# Design review: a minibinder for a thioredoxin domain-containing protein

The site on this thioredoxin domain-containing protein posed a problem of mixed chemistry. A tryptophan, a tyrosine, a proline and several aliphatic side chains lay among glutamines and acidic residues, spread over loops and a helical stretch. A binder had to cover the nonpolar surface while leaving the polar groups either partnered or in water.

Target sequence: MRKIVICGAKWCTPCKHVLNTLRVQVEQERPGTTEYIDLQEEPQAIDKYKVYKIPMVILEEDGKPLRSYVGTYPNHLEIVKWLKGELNDRDL

Starting minibinder, 71 residues: NKKYSEKEIERIELIFALRLNSKNGEEMLKILRRIKTKRERRLLKEIIRIMRKRFKGNKVFEKIVEFVEKN

Modelled complex:
Amino acid sequence: MRKIVICGAKWCTPCKHVLNTLRVQVEQERPGTTEYIDLQEEPQAIDKYKVYKIPMVILEEDGKPLRSYVGTYPNHLEIVKWLKGELNDRDL
Amino acid sequence: NKKYSEKEIERIELIFALRLNSKNGEEMLKILRRIKTKRERRLLKEIIRIMRKRFKGNKVFEKIVEFVEKN
């Protein structure tokens, strides 16, 4: 099962932007395929996803991180195609 | 010549930022446990030293730094 994971924090303004734009767009096309992790509440996610900068968007399949993005992200149409199995993670 | 990669520095800076915004001691400890090695602890101390230069005289910052250095 493919999903995206977004790591951020409440004080992080760029994180709010990703949540209000990219996440909303992906959820509109594929409801239930995104997860947000607040690193204040679940800091162990820093280790799991090797987080070094936020917001971080992670392509995850069957609980395994495949690729991660900081600063520049695939657009929501590309993410939706990947979620549907129409693209490989290497194509993003 | 830098001893630390950019990603290592950014990760420790992120952990420091999370610590500065912790609501309580329990949250602070969970965040600080992400710093696992002597190498990482030394990097955190170096980041704190650099931040002191930028915020010299800021009493809130200095109180936080003092607390972190004791732990």

Every structure and binding outcome here was computed, and none was measured. Target residues are always labelled as such, and all others belong to the binder. At the start, binder helix 1 lay across target W11, L39, Q40, V51, Y52 and I54, while helix 2 followed the stretch from target Q40 to D47. Each variant was built on the running best, initially the starting design, and its substitutions were dropped unless noted.

## Helix 1 beside target Y52

K7Y replaced a helix 1 lysine that rested against target Y52. Predicted affinity was about flat. The tyrosine kept that contact and E10 gained a salt bridge to target K53, but neither brought an evident net benefit.

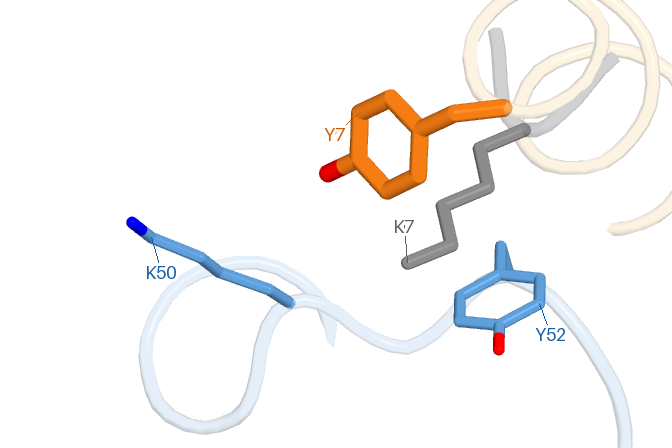
K7Y beside target K50 and Y52, with the old side chain gray, the new one orange and target residues blue. In every panel, a dashed line is a polar contact in that particular model; some don't hold up in repeat predictions, and the text doesn't count them.

E10R reversed the charge of another helix 1 residue lying against target Y52. The variant was predicted to associate far less readily than the running best, and it could not be placed reliably on the target. A longer, positive side chain may have crowded this spot or been repelled by target K53.

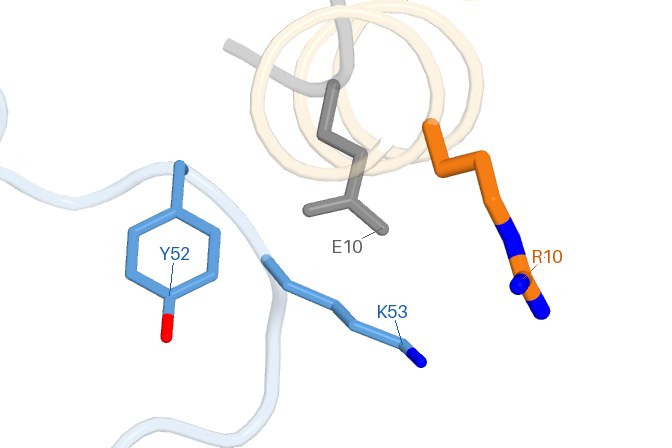
E10R laid onto the earlier pose, with target Y52 and K53.

## The two helices and target D47

K7R+L18A+E27I+R34E altered both contacting helices. K7 had touched target Y52, L18 had covered target W11, L39 and Q40, and E27 had met target Q40. R34 had lain along target P43 and Q44 and paired with target D47. All told, the variant was expected to bind far more weakly. No dependable complex emerged. Lost leucine surface and a new acid near target D47 were plausible causes, though neither was isolated.

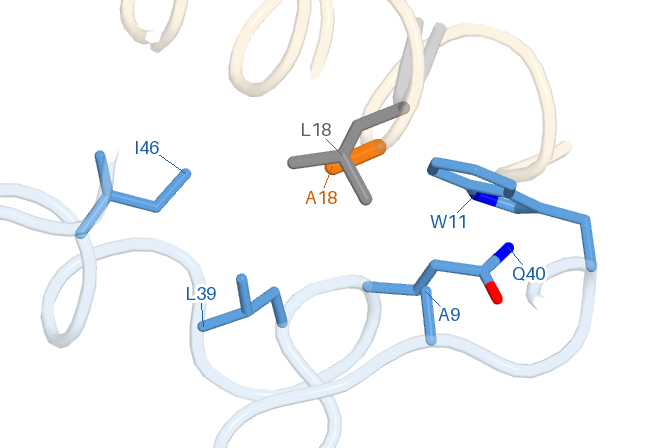
L18A with target A9, W11, L39, Q40 and I46.

S22T+R34K changed a loop serine that grazed target Q40 and the helix 2 arginine that contacted target P43, Q44 and D47. Relative to the running best, the pair made a far poorer predicted binder. Its position on the target was uncertain, and the contacts did not explain why such conservative substitutions cost so much.

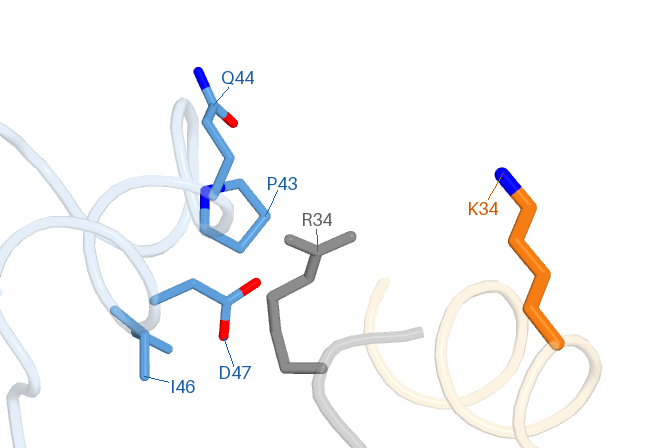
R34K superimposed on the earlier pose, with target P43, Q44, I46 and D47.

K36Q neutralized a loop lysine that formed a salt bridge with target D47. Predicted affinity went down. The glutamine only brushed the aspartate, suggesting that the charge pair was useful even though R11 and R34 shared the same partner.

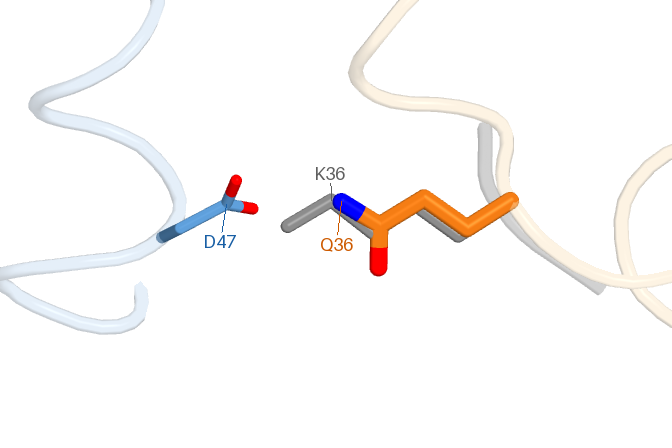
K36Q beside target D47.

R11L+L14V+I15F+E27D mainly reworked helix 1. R11 had paired with target D47 and touched target Y52, while L14 had sat against target V51, Y52 and I54. I15 had skimmed target I46, and E27 had met target Q40. This variant was modelled as associating far less readily, with no credible binding geometry. Removing a salt bridge while reshaping the adjacent nonpolar face may have been too disruptive.

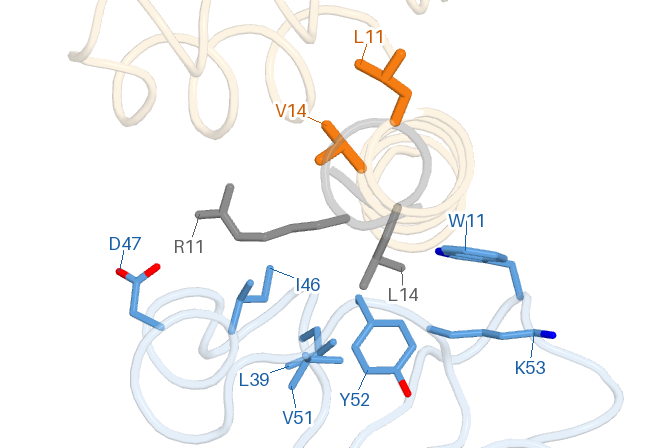
L14V and R11L on the earlier pose, with target W11, L39, I46, D47, V51, Y52 and K53.

## Around target Q40 and P43

S22A removed the hydroxyl from the loop serine at the fringe of target Q40. All told, the variant was predicted to bind more strongly, and it became the running best. Alanine made the same marginal contact, so the interface did not explain the gain. It may have favored a suitable backbone shape between the helices.

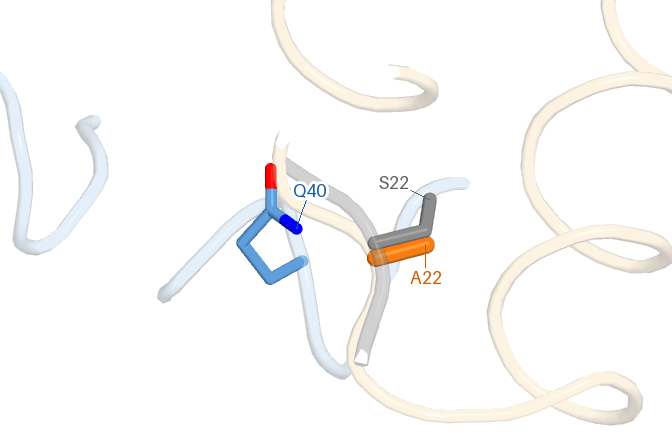
S22A beside target Q40.

I31Q put an amide in place of the helix 2 isoleucine resting on target P43. Relative to the running best, this made a much poorer binder in the prediction, without a well-defined complex. Because the substitution stood alone, it suggested that the proline ring needed a nonpolar partner here, although the isoleucine may also have supported the binder's fold.

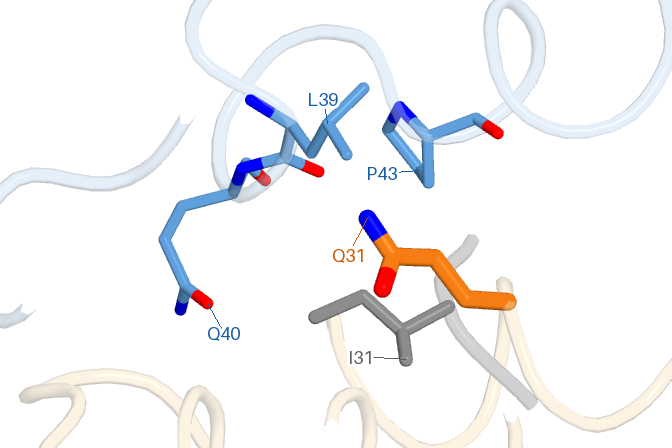
I31Q overlaid on the earlier pose, with target L39, Q40 and P43.

## The face of helix 1

R11V+L14A+L18I+K30R changed the arginine paired with target D47, the leucine on target V51, Y52 and I54, the leucine on target W11, L39 and Q40, and a helix 2 lysine on target P43. Computed affinity fell steeply, and no trustworthy placement was found. Shorter side chains at 11 and 14 probably left target surface uncovered, and branching close to the backbone at 11 and 18 may have fitted poorly.

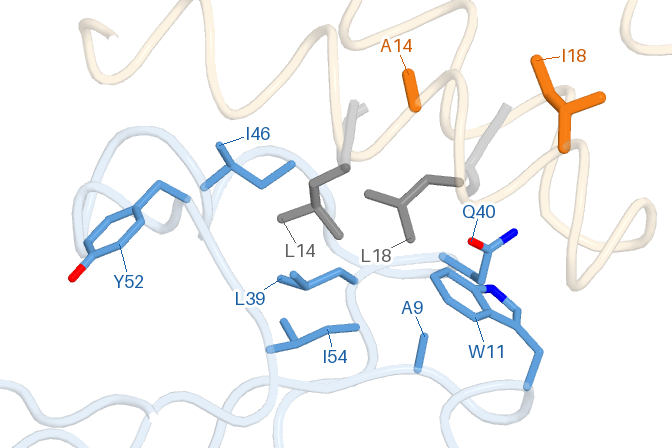
L14A and L18I on the earlier pose, with target A9, W11, L39, Q40, I46, Y52 and I54.

L14Y+L18H+N21Q+K30W replaced the same leucines and lysine, along with N21, which touched target W11 and made a backbone hydrogen bond to target Q40. The variant was predicted to associate much less readily than the running best. Its contacts could not be assigned. Rigid rings bearing polar groups may have been poor replacements for the leucines, but no single substitution could be blamed.

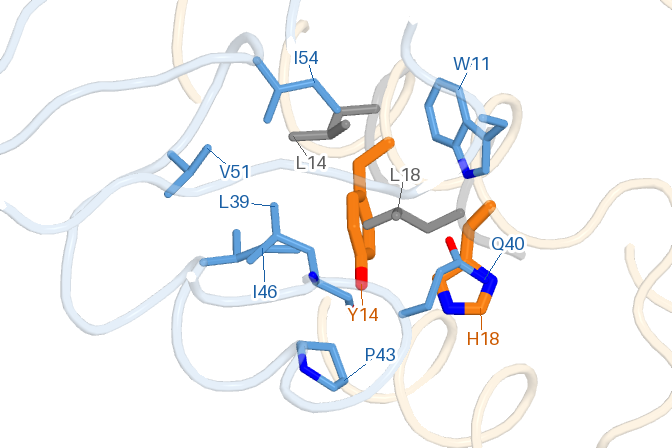
L14Y and L18H on the earlier pose, with target W11, L39, Q40, P43, I46, V51 and I54.

K7R+E10G changed two residues that both leaned on target Y52. All told, the variant was expected to bind more strongly, and both substitutions were carried forward. R7 stayed against the tyrosine, G10 hardly reached it, and L14 exchanged its contact with target Y52 for one with target I46. Removing the glutamate side chain may have let the helix settle toward the aliphatic patch, though the arginine could also have contributed.

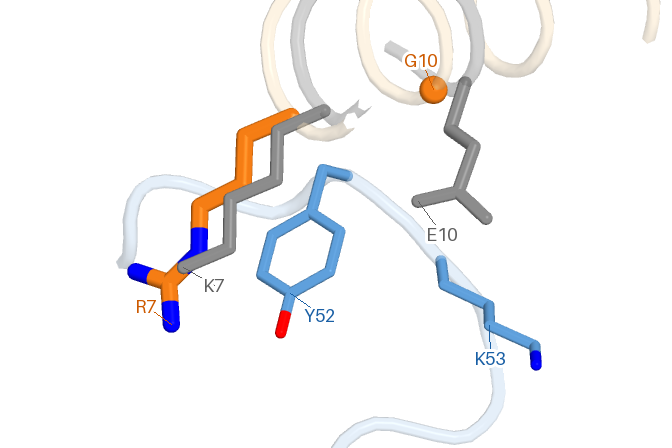
E10G and K7R with target Y52 and K53.

L14Y+R34D replaced the leucine now seated on target I46, V51 and I54 and the helix 2 arginine paired with target D47. Relative to the running best, the result was a far poorer predicted binder with no reliable orientation. A buried tyrosine hydroxyl, repulsion between aspartates, or both could have been responsible.

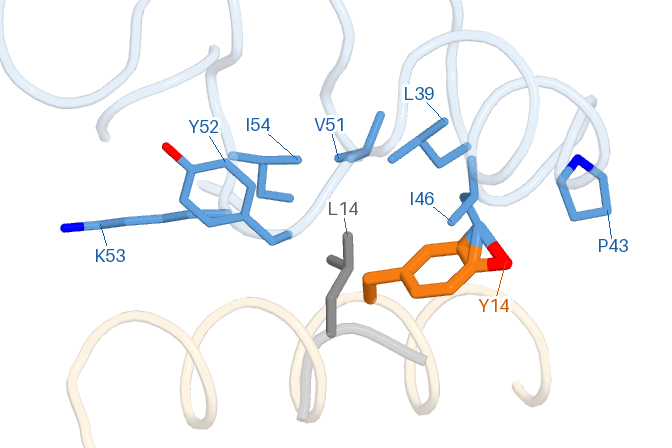
L14Y with target L39, P43, I46, V51, Y52, K53 and I54.

R7H+R11F+L14F+K30L changed that same leucine and three basic residues. Both arginines had touched target Y52, R11 had also paired with target D47, and K30 had rested on target P43 while hydrogen bonding to the backbone of target E41. Predicted affinity dropped sharply, leaving the bound arrangement unresolved. The added nonpolar surface apparently could not make up for the lost charges and polar contacts.

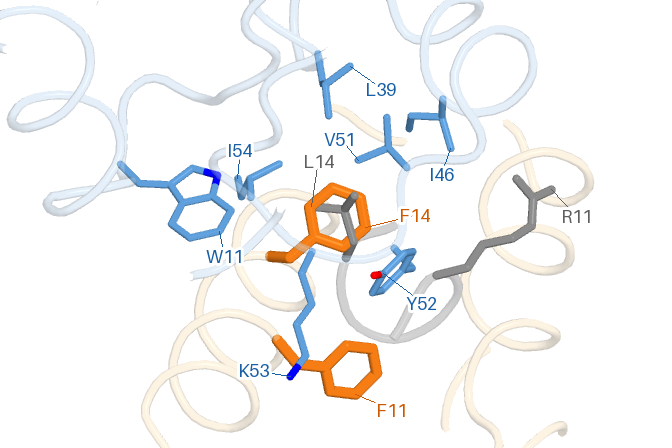
L14F and R11F with target W11, L39, I46, V51, Y52, K53 and I54.

## Helix 2 along target Q40 and E41

A17Q+E27Q+R34Q+E40D spanned three helices. A17 had touched target W11, and E27 had hydrogen bonded to target Q40 while sitting near the like charge of target E41. R34 had contacted target P43, Q44 and D47, whereas binder E40, in helix 3, had no lasting target contact. The variant was predicted to associate more readily and became the running best.

Q17 stayed on target W11, and Q27 hydrogen bonded to target Q40, including its backbone, and to target E41. Q34 kept only target P43, D40 made no steady contact, and R11 shifted its packing from target Y52 to target I46. Turning a repulsion into a hydrogen bond at 27 was an attractive explanation, but it was not tested alone. The salt bridge from position 34 was evidently dispensable in this combination.

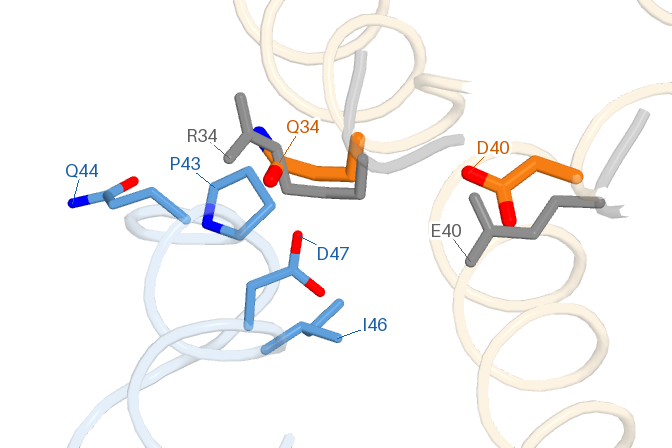
R34Q and E40D, with target P43, Q44, I46 and D47.

## Binder position 10 and the polar rim

G10K restored a long side chain where glycine had scarcely reached target Y52. All told, the variant was computed to bind more weakly. K10 lay against the tyrosine, and L14 returned to target Y52 at the expense of target I46. This reversal supported the idea that a minimal residue at 10 allowed the leucine a better seat.

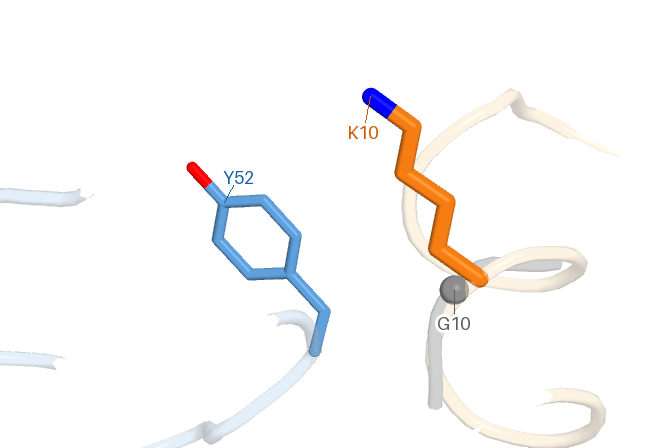
G10K beside target Y52.

G10L+R11F replaced that glycine and the arginine that lay on target I46 and paired with target D47. Relative to the running best, the pair gave a much poorer predicted binder, which could not be positioned with confidence. Bulk at 10 and the missing salt bridge at 11 were both plausible liabilities.

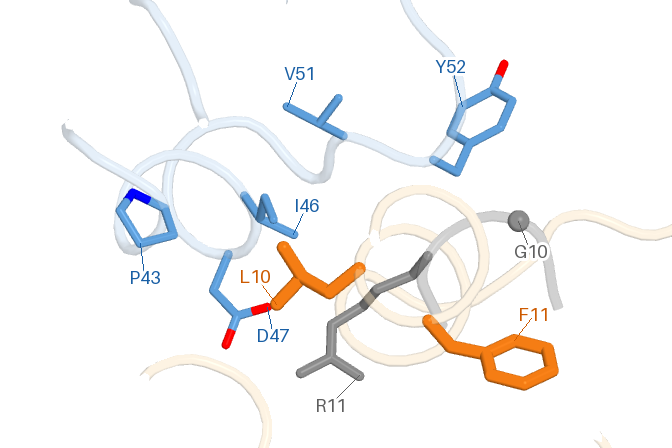
R11F and G10L on the earlier pose, with target P43, I46, D47, V51 and Y52.

G10K+Q27E+K30E+Q34R changed the glycine near target Y52 and three helix 2 residues. Q27 had hydrogen bonded to target Q40 and E41, K30 had bonded to the backbone of target E41, and both K30 and Q34 had touched target P43. Predicted affinity was far lower.

None of the three new helix 2 residues held a stable contact, and K36 lost its salt bridge to target D47. K10, R11 and L14 gathered on target Y52, with R11 also reaching target V51 and L14 leaving target I46. The new acids were probably repelled by target E41, compounding the penalty seen for G10K alone.

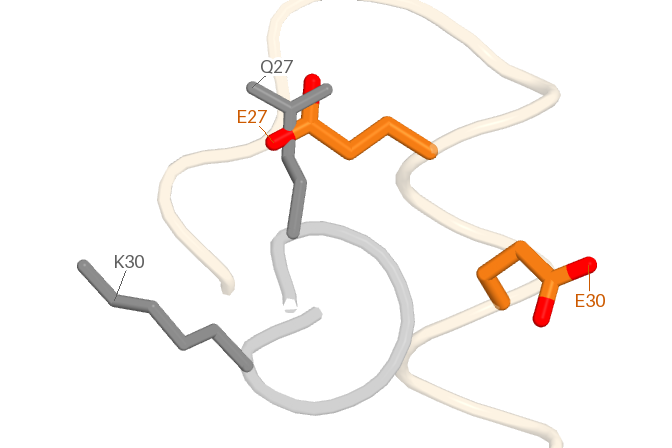
Q27E and K30E, with the old binder laid onto the new pose.

## Outside the contact surface

R19M+K45R changed residues in helices 1 and 3, neither of which consistently touched the target. The variant was expected to associate more readily than the running best, and both substitutions were kept. Neither new side chain engaged the target, so contacts did not account for the gain. An effect on the binder's own packing was possible.

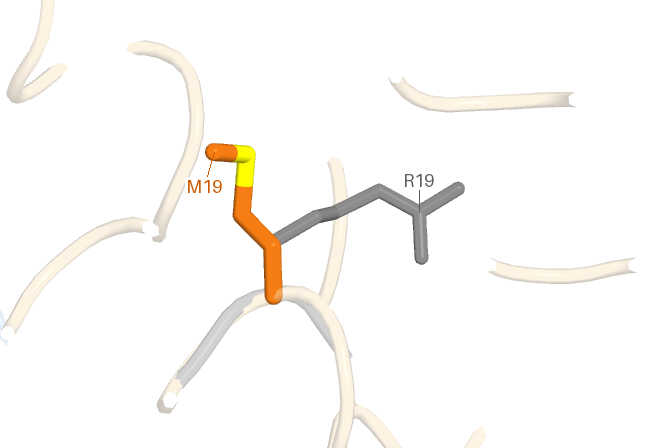
R19M, with no target residue near enough to be drawn.

## Target W11 and the aliphatic patch

R7K+L14F+Q17K+M19I ran along helix 1. R7 had touched target Y52, L14 had covered target I46, V51 and I54, Q17 had met target W11, and M19 had no regular target partner. All told, the variant was predicted to bind more weakly.

K7 and K17 kept their predecessors' partners, and I19 remained out of contact. F14 added target W11 and L39 to the leucine's contacts, but R11 lost target I46. The larger ring may have displaced its neighbor, though the other substitutions could have shared the cost.

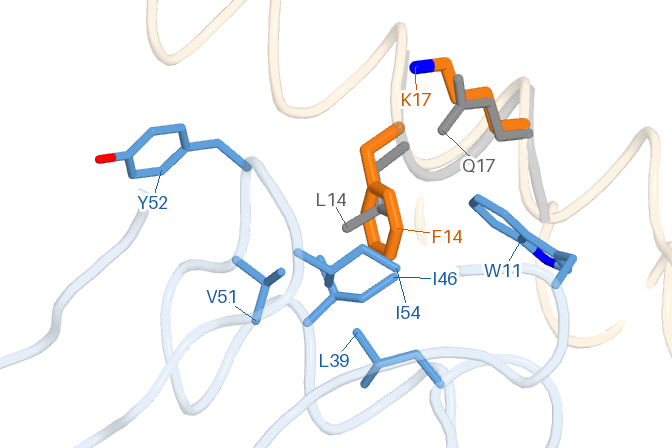
L14F and Q17K with target W11, L39, I46, V51, Y52 and I54.

## The interface as a whole

The best design carried K7R+E10G+A17Q+R19M+S22A+E27Q+R34Q+E40D+K45R. It was predicted to bind far better than the start, with a confidently modelled interface.

Best design: NKKYSEREIGRIELIFQLMLNAKNGEQMLKILRQIKTKRDRRLLREIIRIMRKRFKGNKVFEKIVEFVEKN

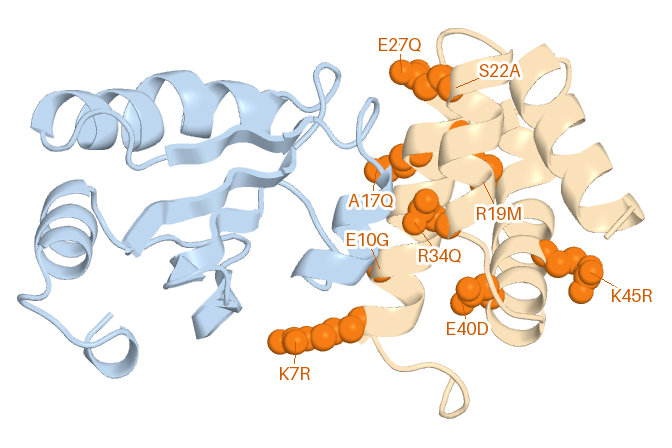
The whole final complex, with the target pale blue, the binder pale orange and side chains that differ from the start as orange spheres.

The predictions favored an aliphatic center: L14 on target I46, V51 and I54, L18 on target W11, L39 and Q40, and I31 on target P43. Every variant that changed one of these fared worse, although only position 31 was tested alone. Beside them, Q17 and N21 covered target W11 and R7 met target Y52, with glycine preferred at 10.

Around that center, the predictions favored positive side chains at 11 and 36 for target D47, a neutral amide at 27 for target Q40 and E41, and lysine at 30 for the backbone of target E41. K23 also paired with target E41 in the best design, and glutamine sufficed at 34. Gains from S22A and R19M+K45R suggested that positions with little or no contact also deserved attention.

The predictions disfavored long side chains at 10, a polar replacement at 31 and loss of the charge at 36. On the less direct evidence of combined substitutions, they also argued against removing R11, placing acids at 27, 30 or 34, and exchanging either central leucine for a smaller or aromatic residue.